Nanobody variants against an acyl carrier protein

The target is acyl carrier protein from uncultured Mailhella sp.

Target sequence: MNKEKQVYSLLSDILGKDAEYLKSHASETGLWDSLKRIELVFALEEQFEVTFSPAQIAELKTVQNILDIVGKA

Starting nanobody, numbered sequentially along the chain: QVQLVESGGGSVQAGGSLRLSCAASGYTPGINMMAWFRQAPGKGDERVAVIVVRNGRTNYADSVKGRFTISQDNAKNTVYLQMNSLKPEDTALYYCASMELDDEYGDSYNWGQGTQVTVSS

The two are predicted to dock like this:
């Protein structure tokens, strides 16, 4: 499974929204609150075996932000 | 505003153990995550461990997995880093960070001054 598909699957599981919804809203903020952002940080780090810097955690506001960070890892 | 004070650093021989403490004071109820970072001479910062304050979930850098353990004592507003099986490569300034991730007021980060750990071979 490619990284993009893995991201959508993980976001769908955590946020309870289907992947098509998330794709159509990939540039929108507000899809998750700060508690969900913490949950997303740990899930992404575990799934992709990466460690986010504080600056990268601050950037986890949109689906596109996640795709950009994970794609560069 | 949050103030962080680290302690417990020192010199040990390879294979030894140290326990670091990071005491948080000031306005602490908004802190969601606490982390330990290290900076070795001539290298960038590495996040070695993080803990979610609310539920105690942890994560570790691969370089320290199985050797270091982060834990918390919320009654004392303190986090710890238990460092076992130390290697010369673990020599660094260790400092803690607090993170407040907040939808309404934005994120804020606070850093301690650090405590030196030196591991001799």

All structures and outcomes here are computed by a structural model, so the effects are plausible but untested.

1. Asn59→Met in the binder's CDR2 and Met99→Ile in CDR3 together rank worse than the starting design. Asn59 lies against the target's Phe42 and hydrogen-bonds to its Glu45, while Met99 touches the target's Ile57. Methionine cannot replace that hydrogen bond, and isoleucine is shorter and branched. The variant has no reliable modelled pose, however, so neither change can be singled out.

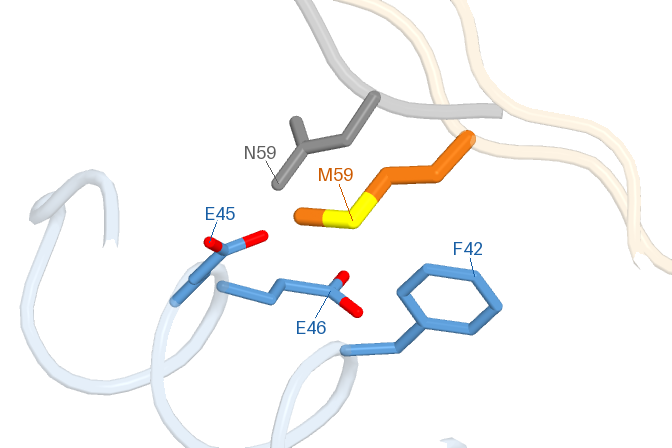
Asn59→Met near the target's Phe42, Glu45 and Glu46, with the old side chain gray, the new one orange and target residues blue. In every panel, a dashed line is a polar contact in that particular model; the text follows the consensus of the predictions, so the two can differ.

2. With Asp103→Ile and Tyr109→Arg, both in CDR3, the nanobody is a poorer predicted binder. Asp103 sits close to the like charge of the target's Asp33, but also hydrogen-bonds to the backbone of its Ser34. Tyr109 rests on the target's Pro54 and hydrogen-bonds to its backbone. Losing a polar anchor and an aromatic ring may outweigh any relief from repulsion, though the new contacts are uncertain.

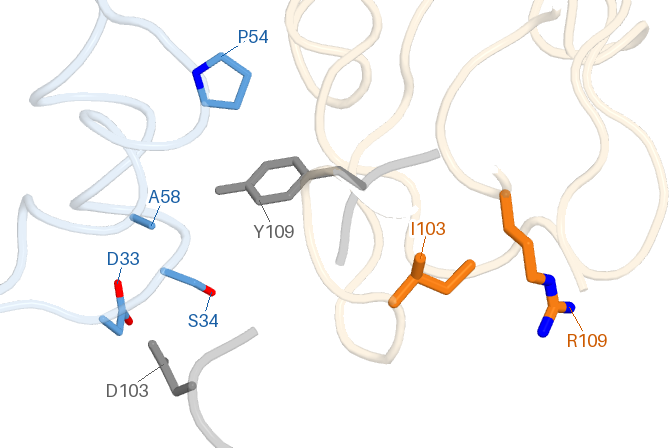
Asp103→Ile and Tyr109→Arg laid onto the earlier design's pose, with the target's Asp33, Ser34, Pro54 and Ala58.

3. Arg57→Phe in CDR2, paired with Tyr109→Arg, also ranks worse. The binder's Arg57 leans on the target's Phe42, where another ring would seem a reasonable partner, but the model cannot place this variant with confidence. The edit shared with variant 2 is suspect, since it swaps a flat surface against the target's Pro54 for a flexible, charged chain.

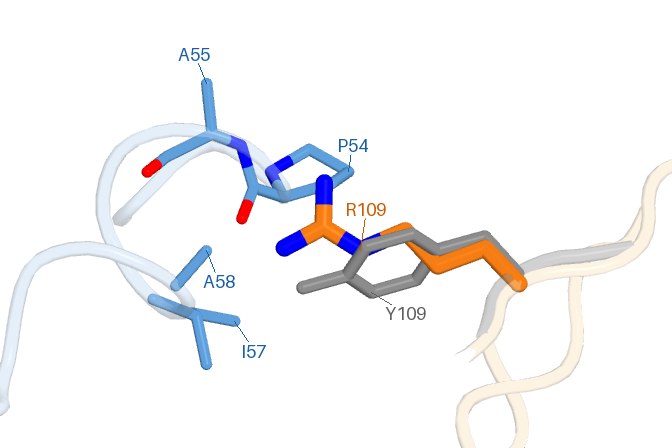
Tyr109→Arg laid onto the earlier design's pose, beside the target's Pro54, Ala55, Ile57 and Ala58.

4. Val50→Ala and Arg57→Val, both in CDR2, leave the ranking about the same. Both original side chains touch the target's Phe42, and both replacements are smaller. No dependable pose emerges to explain why trimming them costs so little. The starting nanobody remains the best design so far.

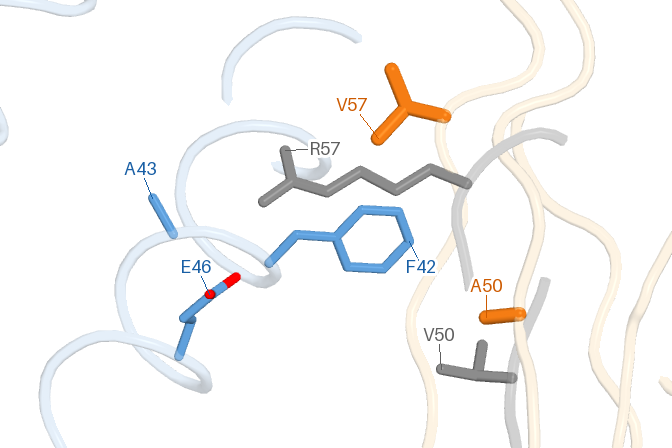
Arg57→Val and Val50→Ala with the target's Phe42, Ala43 and Glu46.

5. Combining Val50→Leu with Asn59→Met gives a far better predicted binder, and both edits carry forward. Leu50 keeps the contact with the target's Phe42, while Met59 lies against Phe42 and Glu45 without the old hydrogen bond. Longer nonpolar side chains plausibly cover the target's ring more fully. Elsewhere, the binder's Asp107 gains a salt bridge to the target's Lys61. Its Tyr109 reaches the target's Ala55 but loses the hydrogen bond to Pro54, and its Asn32 leaves the target's Ile38.

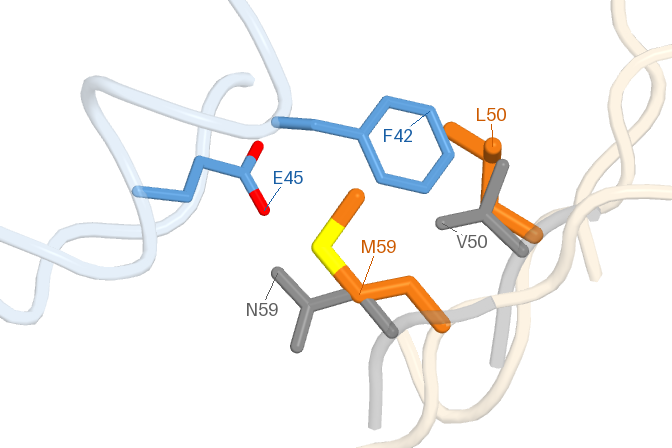
Asn59→Met and Val50→Leu beside the target's Phe42 and Glu45.

6. Met99→Ile with Tyr109→Phe ranks about level with the best design so far and is not kept. Met99, which now touches the target's Pro54, gives way to an isoleucine with no consistent target contact. Phe109 stays on Pro54 but trades Ala55 for Ala58. The binder's Asn32 regains the target's Ile38, while its Met33 loses Ile57 and its Asp107 loses Lys61. These shifts may roughly cancel.

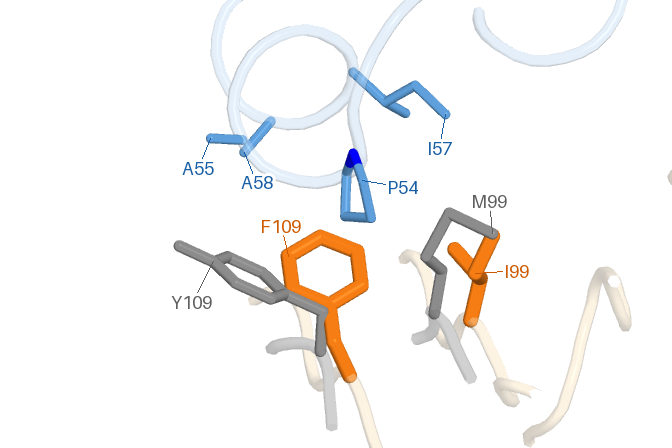
Tyr109→Phe and Met99→Ile with the target's Pro54, Ala55, Ile57 and Ala58.

7. Leu50→Met, on its own, is predicted to bind worse. Either side chain touches the target's Phe42, and the binder's Met59 even adds a contact with the target's Glu46, so the contacts do not explain the drop. One possibility is that branched leucine fits against the ring more snugly than slender, flexible methionine.

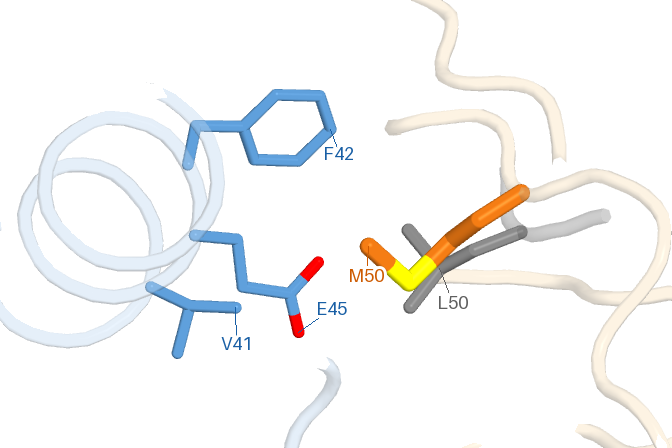
Leu50→Met near the target's Val41, Phe42 and Glu45.

8. The variant with Arg57→Phe and Ala97→Ser ranks far worse. Before the edits, Arg57 contacts the target's Phe42, and Ala97, at the start of CDR3, only grazes the target's Pro54. Afterwards the binding arrangement is unresolved. Phe57 has now appeared in two poorer variants, but a new hydroxyl at the base of CDR3 could also be disruptive.

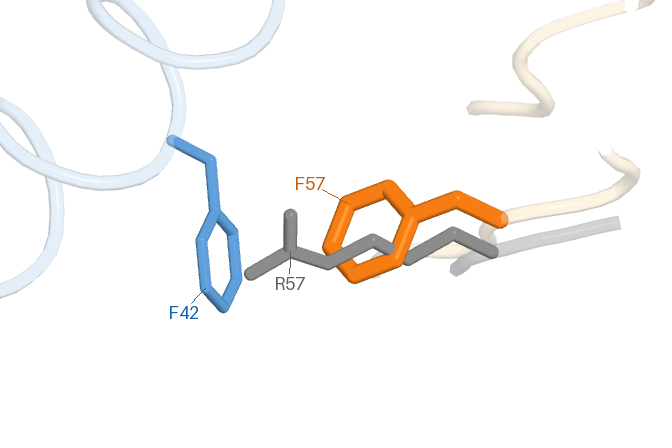
Arg57→Phe next to the target's Phe42.

9. Arg54→Phe in CDR2 and Asp107→Asn in CDR3 make a better predicted binder, which becomes the best design so far. The binder's Arg54 hardly reaches the target's Leu35, whereas Phe54 settles against it, a natural pairing of nonpolar groups. Asn107 gives up salt bridges to the target's Arg37 and Lys61, instead touching Ala58 and hydrogen-bonding to its backbone. The binder's Met99 also regains the target's Ile57. Either edit, or both, could account for the gain.

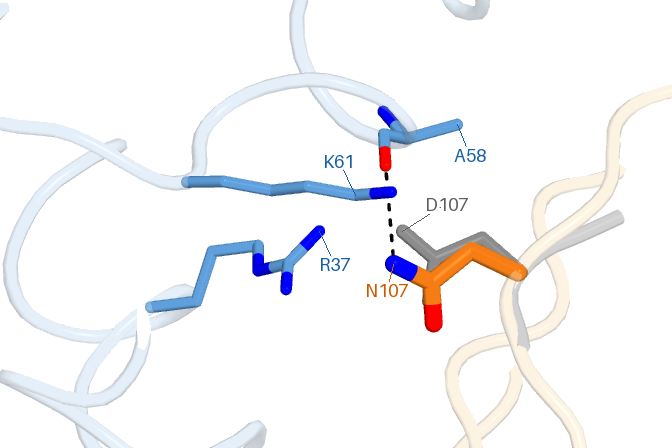
Asp107→Asn among the target's Arg37, Ala58 and Lys61.

10. Reverting two positions, Met59→Asn and Asn107→Asp, ranks worse. Asn59 recovers its hydrogen bond to the target's Glu45, and Asp107 leaves the target's Ala58 to restore both salt bridges. The binder's Leu101 also picks up the target's Arg37. That looks attractive on paper, but exposed polar pairs compete with water and often contribute little. At least one of Met59 and Asn107 appears worth having, and both stay.

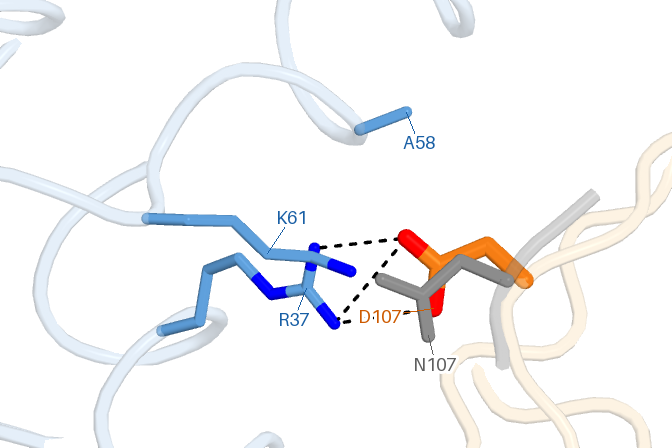
Asn107→Asp with the target's Arg37, Ala58 and Lys61.

11. Met99→Ile, made alone, is predicted to bind better and is carried forward. Ile99 touches the same target residues as methionine, Pro54 and Ile57, while the nearby binder residue Leu101 gains contacts with the target's Ser34 and Arg37. The stiffer side chain may help seat CDR3. This edit brought no gain in variants 1 and 6, so its benefit seems to depend on the surrounding residues.

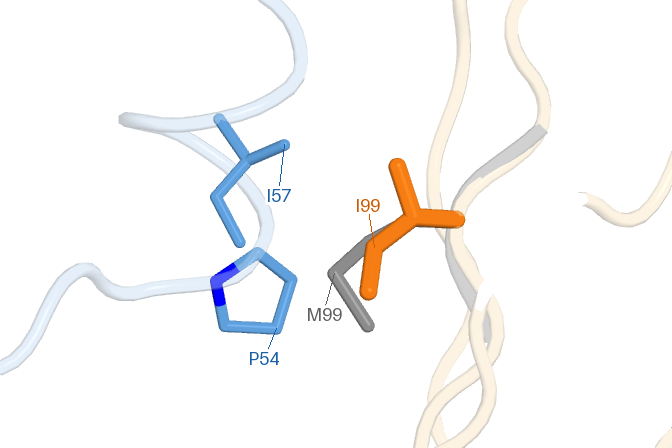
Met99→Ile beside the target's Pro54 and Ile57.

12. A poorer predicted binder results from Arg57→Lys with Tyr109→Phe. Lys57 still meets the target's Phe42, and Phe109 still covers its Pro54 and Ala55, so the contacts offer no explanation. The edits remove arginine's flat guanidinium group and tyrosine's hydroxyl, and either might matter. Since Phe109 was part of a neutral pair in variant 6, it cannot simply be blamed here.

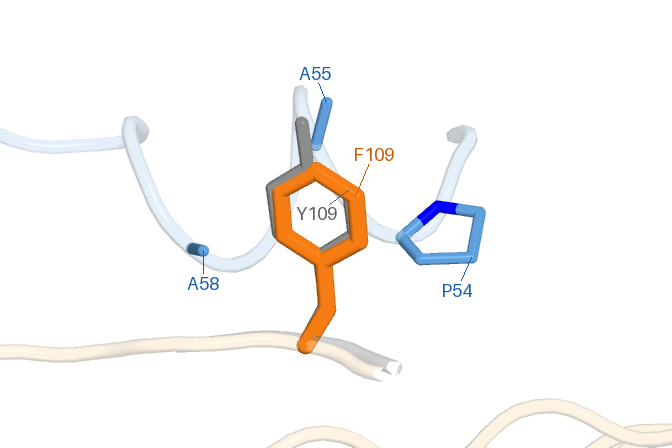
Tyr109→Phe with the target's Pro54, Ala55 and Ala58.

13. Arg57→Trp together with Leu101→Lys in CDR3 ranks far worse. Leu101 nestles among the target's Ser34, Arg37 and Ile38. Lysine there would bring a positive charge next to Arg37 and weaken the nonpolar contact with Ile38, while bulky Trp57 might crowd the target's Phe42. Both explanations are tentative, because the model finds no trustworthy pose.

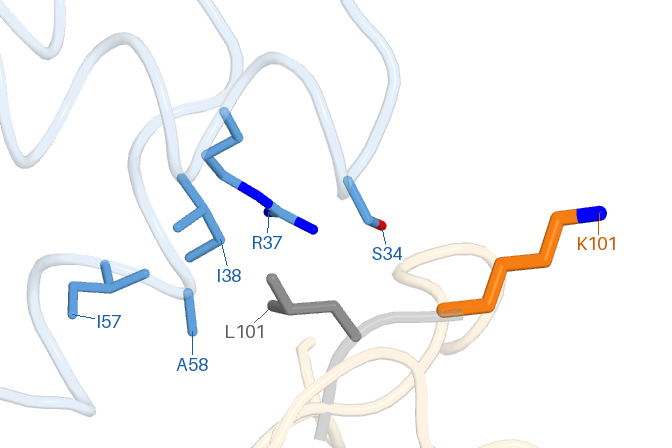
Leu101→Lys amid the target's Ser34, Arg37, Ile38, Ile57 and Ala58.

14. With Arg57→Ser and Tyr109→Arg, the nanobody is predicted to bind far worse. Serine offers little surface to replace Arg57 on the target's Phe42, and Arg109 removes the ring lying over its Pro54 and Ala55. The new contacts cannot be read reliably. Still, Arg109 has now fared poorly with three different partner edits, which suggests that this patch prefers an aromatic side chain.

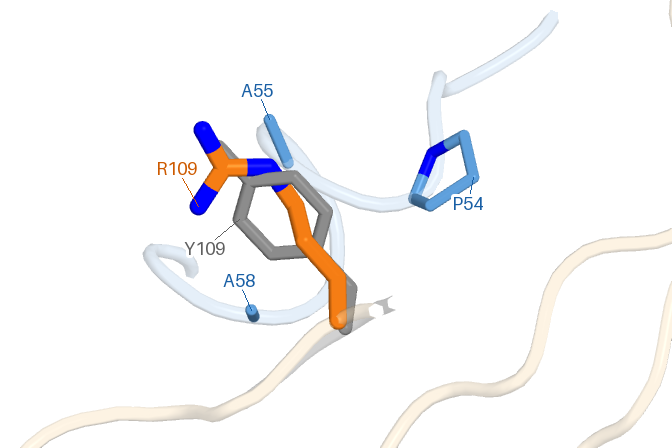
Tyr109→Arg near the target's Pro54, Ala55 and Ala58.

15. The single reversion Leu50→Val ranks worse. Valine still touches the target's Phe42, and the binder's Met33 now reaches that ring too, perhaps using space the shorter side chain leaves open. Leucine has thus outranked both valine and methionine in direct comparisons. Its combination of length and branching probably matters, and it likely contributed to the gain in variant 5.

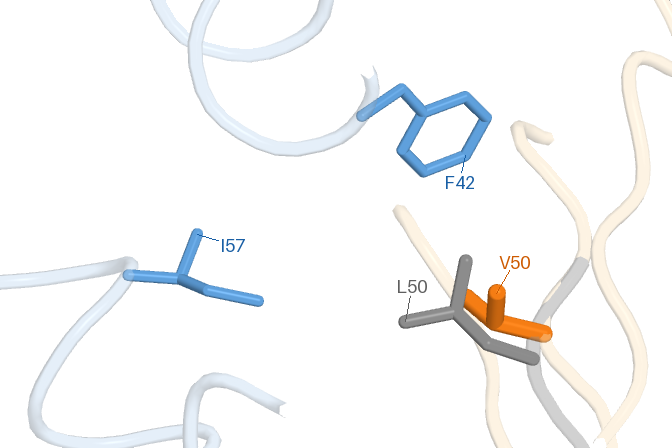
Leu50→Val with the target's Phe42 and Ile57.

16. Met33→Leu in CDR1 plus Arg57→Tyr yields a better predicted binder, and both edits are kept. Leu33 holds on to the target's Ile38 but no longer reaches its Ile57, and Tyr57 takes over the contact with Phe42. The binder's Val52 loses the target's Ile38, and its Met59 loses Glu45, so any advantage presumably lies in the quality of fit. Tyrosine can offer Phe42 a ring while leaving a hydroxyl in water. However, the variants with Phe57 or Trp57 ranked lower, so aromaticity alone is no rule, and Leu33 may deserve the credit.

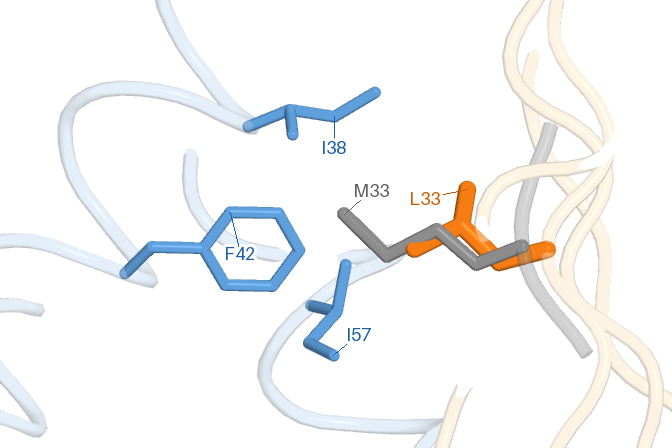
Met33→Leu near the target's Ile38, Phe42 and Ile57.

17. Val52→Ile in CDR2 with Asp103→Leu ranks far worse. Val52 touches the target's Phe42, where an extra carbon might not fit. Asp103, despite sitting near the target's Asp33, hydrogen-bonds to both the backbone and side chain of its Ser34, which leucine's side chain cannot do. No clear pose remains to check either idea, but variant 2 also fared poorly with a nonpolar residue at position 103.

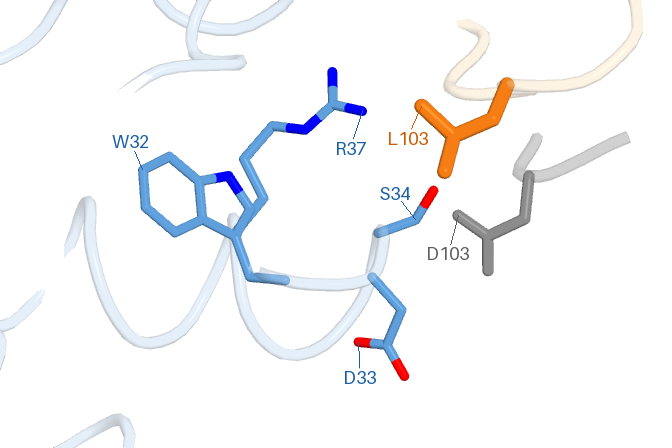
Asp103→Leu among the target's Trp32, Asp33, Ser34 and Arg37.

The best design overall is variant 16, which ranks far better than the start and has a confidently modelled interface. It carries Met33→Leu, Val50→Leu, Arg54→Phe, Arg57→Tyr, Asn59→Met, Met99→Ile and Asp107→Asn.

Final sequence: QVQLVESGGGSVQAGGSLRLSCAASGYTPGINLMAWFRQAPGKGDERVALIVVFNGYTMYADSVKGRFTISQDNAKNTVYLQMNSLKPEDTALYYCASIELDDEYGNSYNWGQGTQVTVSS

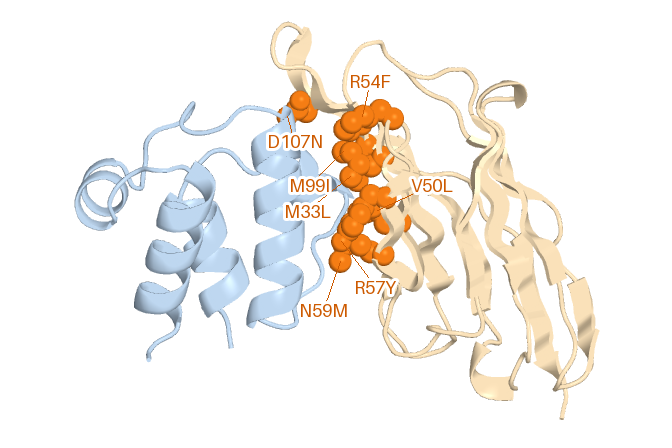
The final complex, with the target pale blue, the binder pale orange and side chains that differ from the start shown as orange spheres.

The predictions favor a mostly nonpolar binding surface, with close-fitting side chains around the target's Phe42. The binder supplies Leu50, Val52, Tyr57 and Met59 there. Leucine at 50 is the best-supported choice, while position 57 was never changed alone. Nearby, the target's Leu35 and Ile38 are covered by the binder's Ile31, Leu33, Phe54 and Leu101.

The target's Pro54 is the other main contact point, surrounded by the binder's Phe37, Ile99, Tyr109 and Trp111. The predictions favor isoleucine at 99, which also reaches the target's Ile57, and an aromatic ring at 109.

The favored design keeps a few polar anchors. The binder's Asp103 hydrogen-bonds to the target's Ser34, and its Asn107 to the backbone of Ala58. Its framework residue Arg47, never edited, forms a salt bridge with the target's Glu45 and a hydrogen bond to the backbone of Phe52.

The predictions argue against valine or methionine at binder position 50. On the weaker evidence of paired edits, they also disfavor positive charge at 101 or 109 and nonpolar replacements for Asp103. Adding salt bridges or removing a like-charge pair does not by itself make a better predicted binder against this target.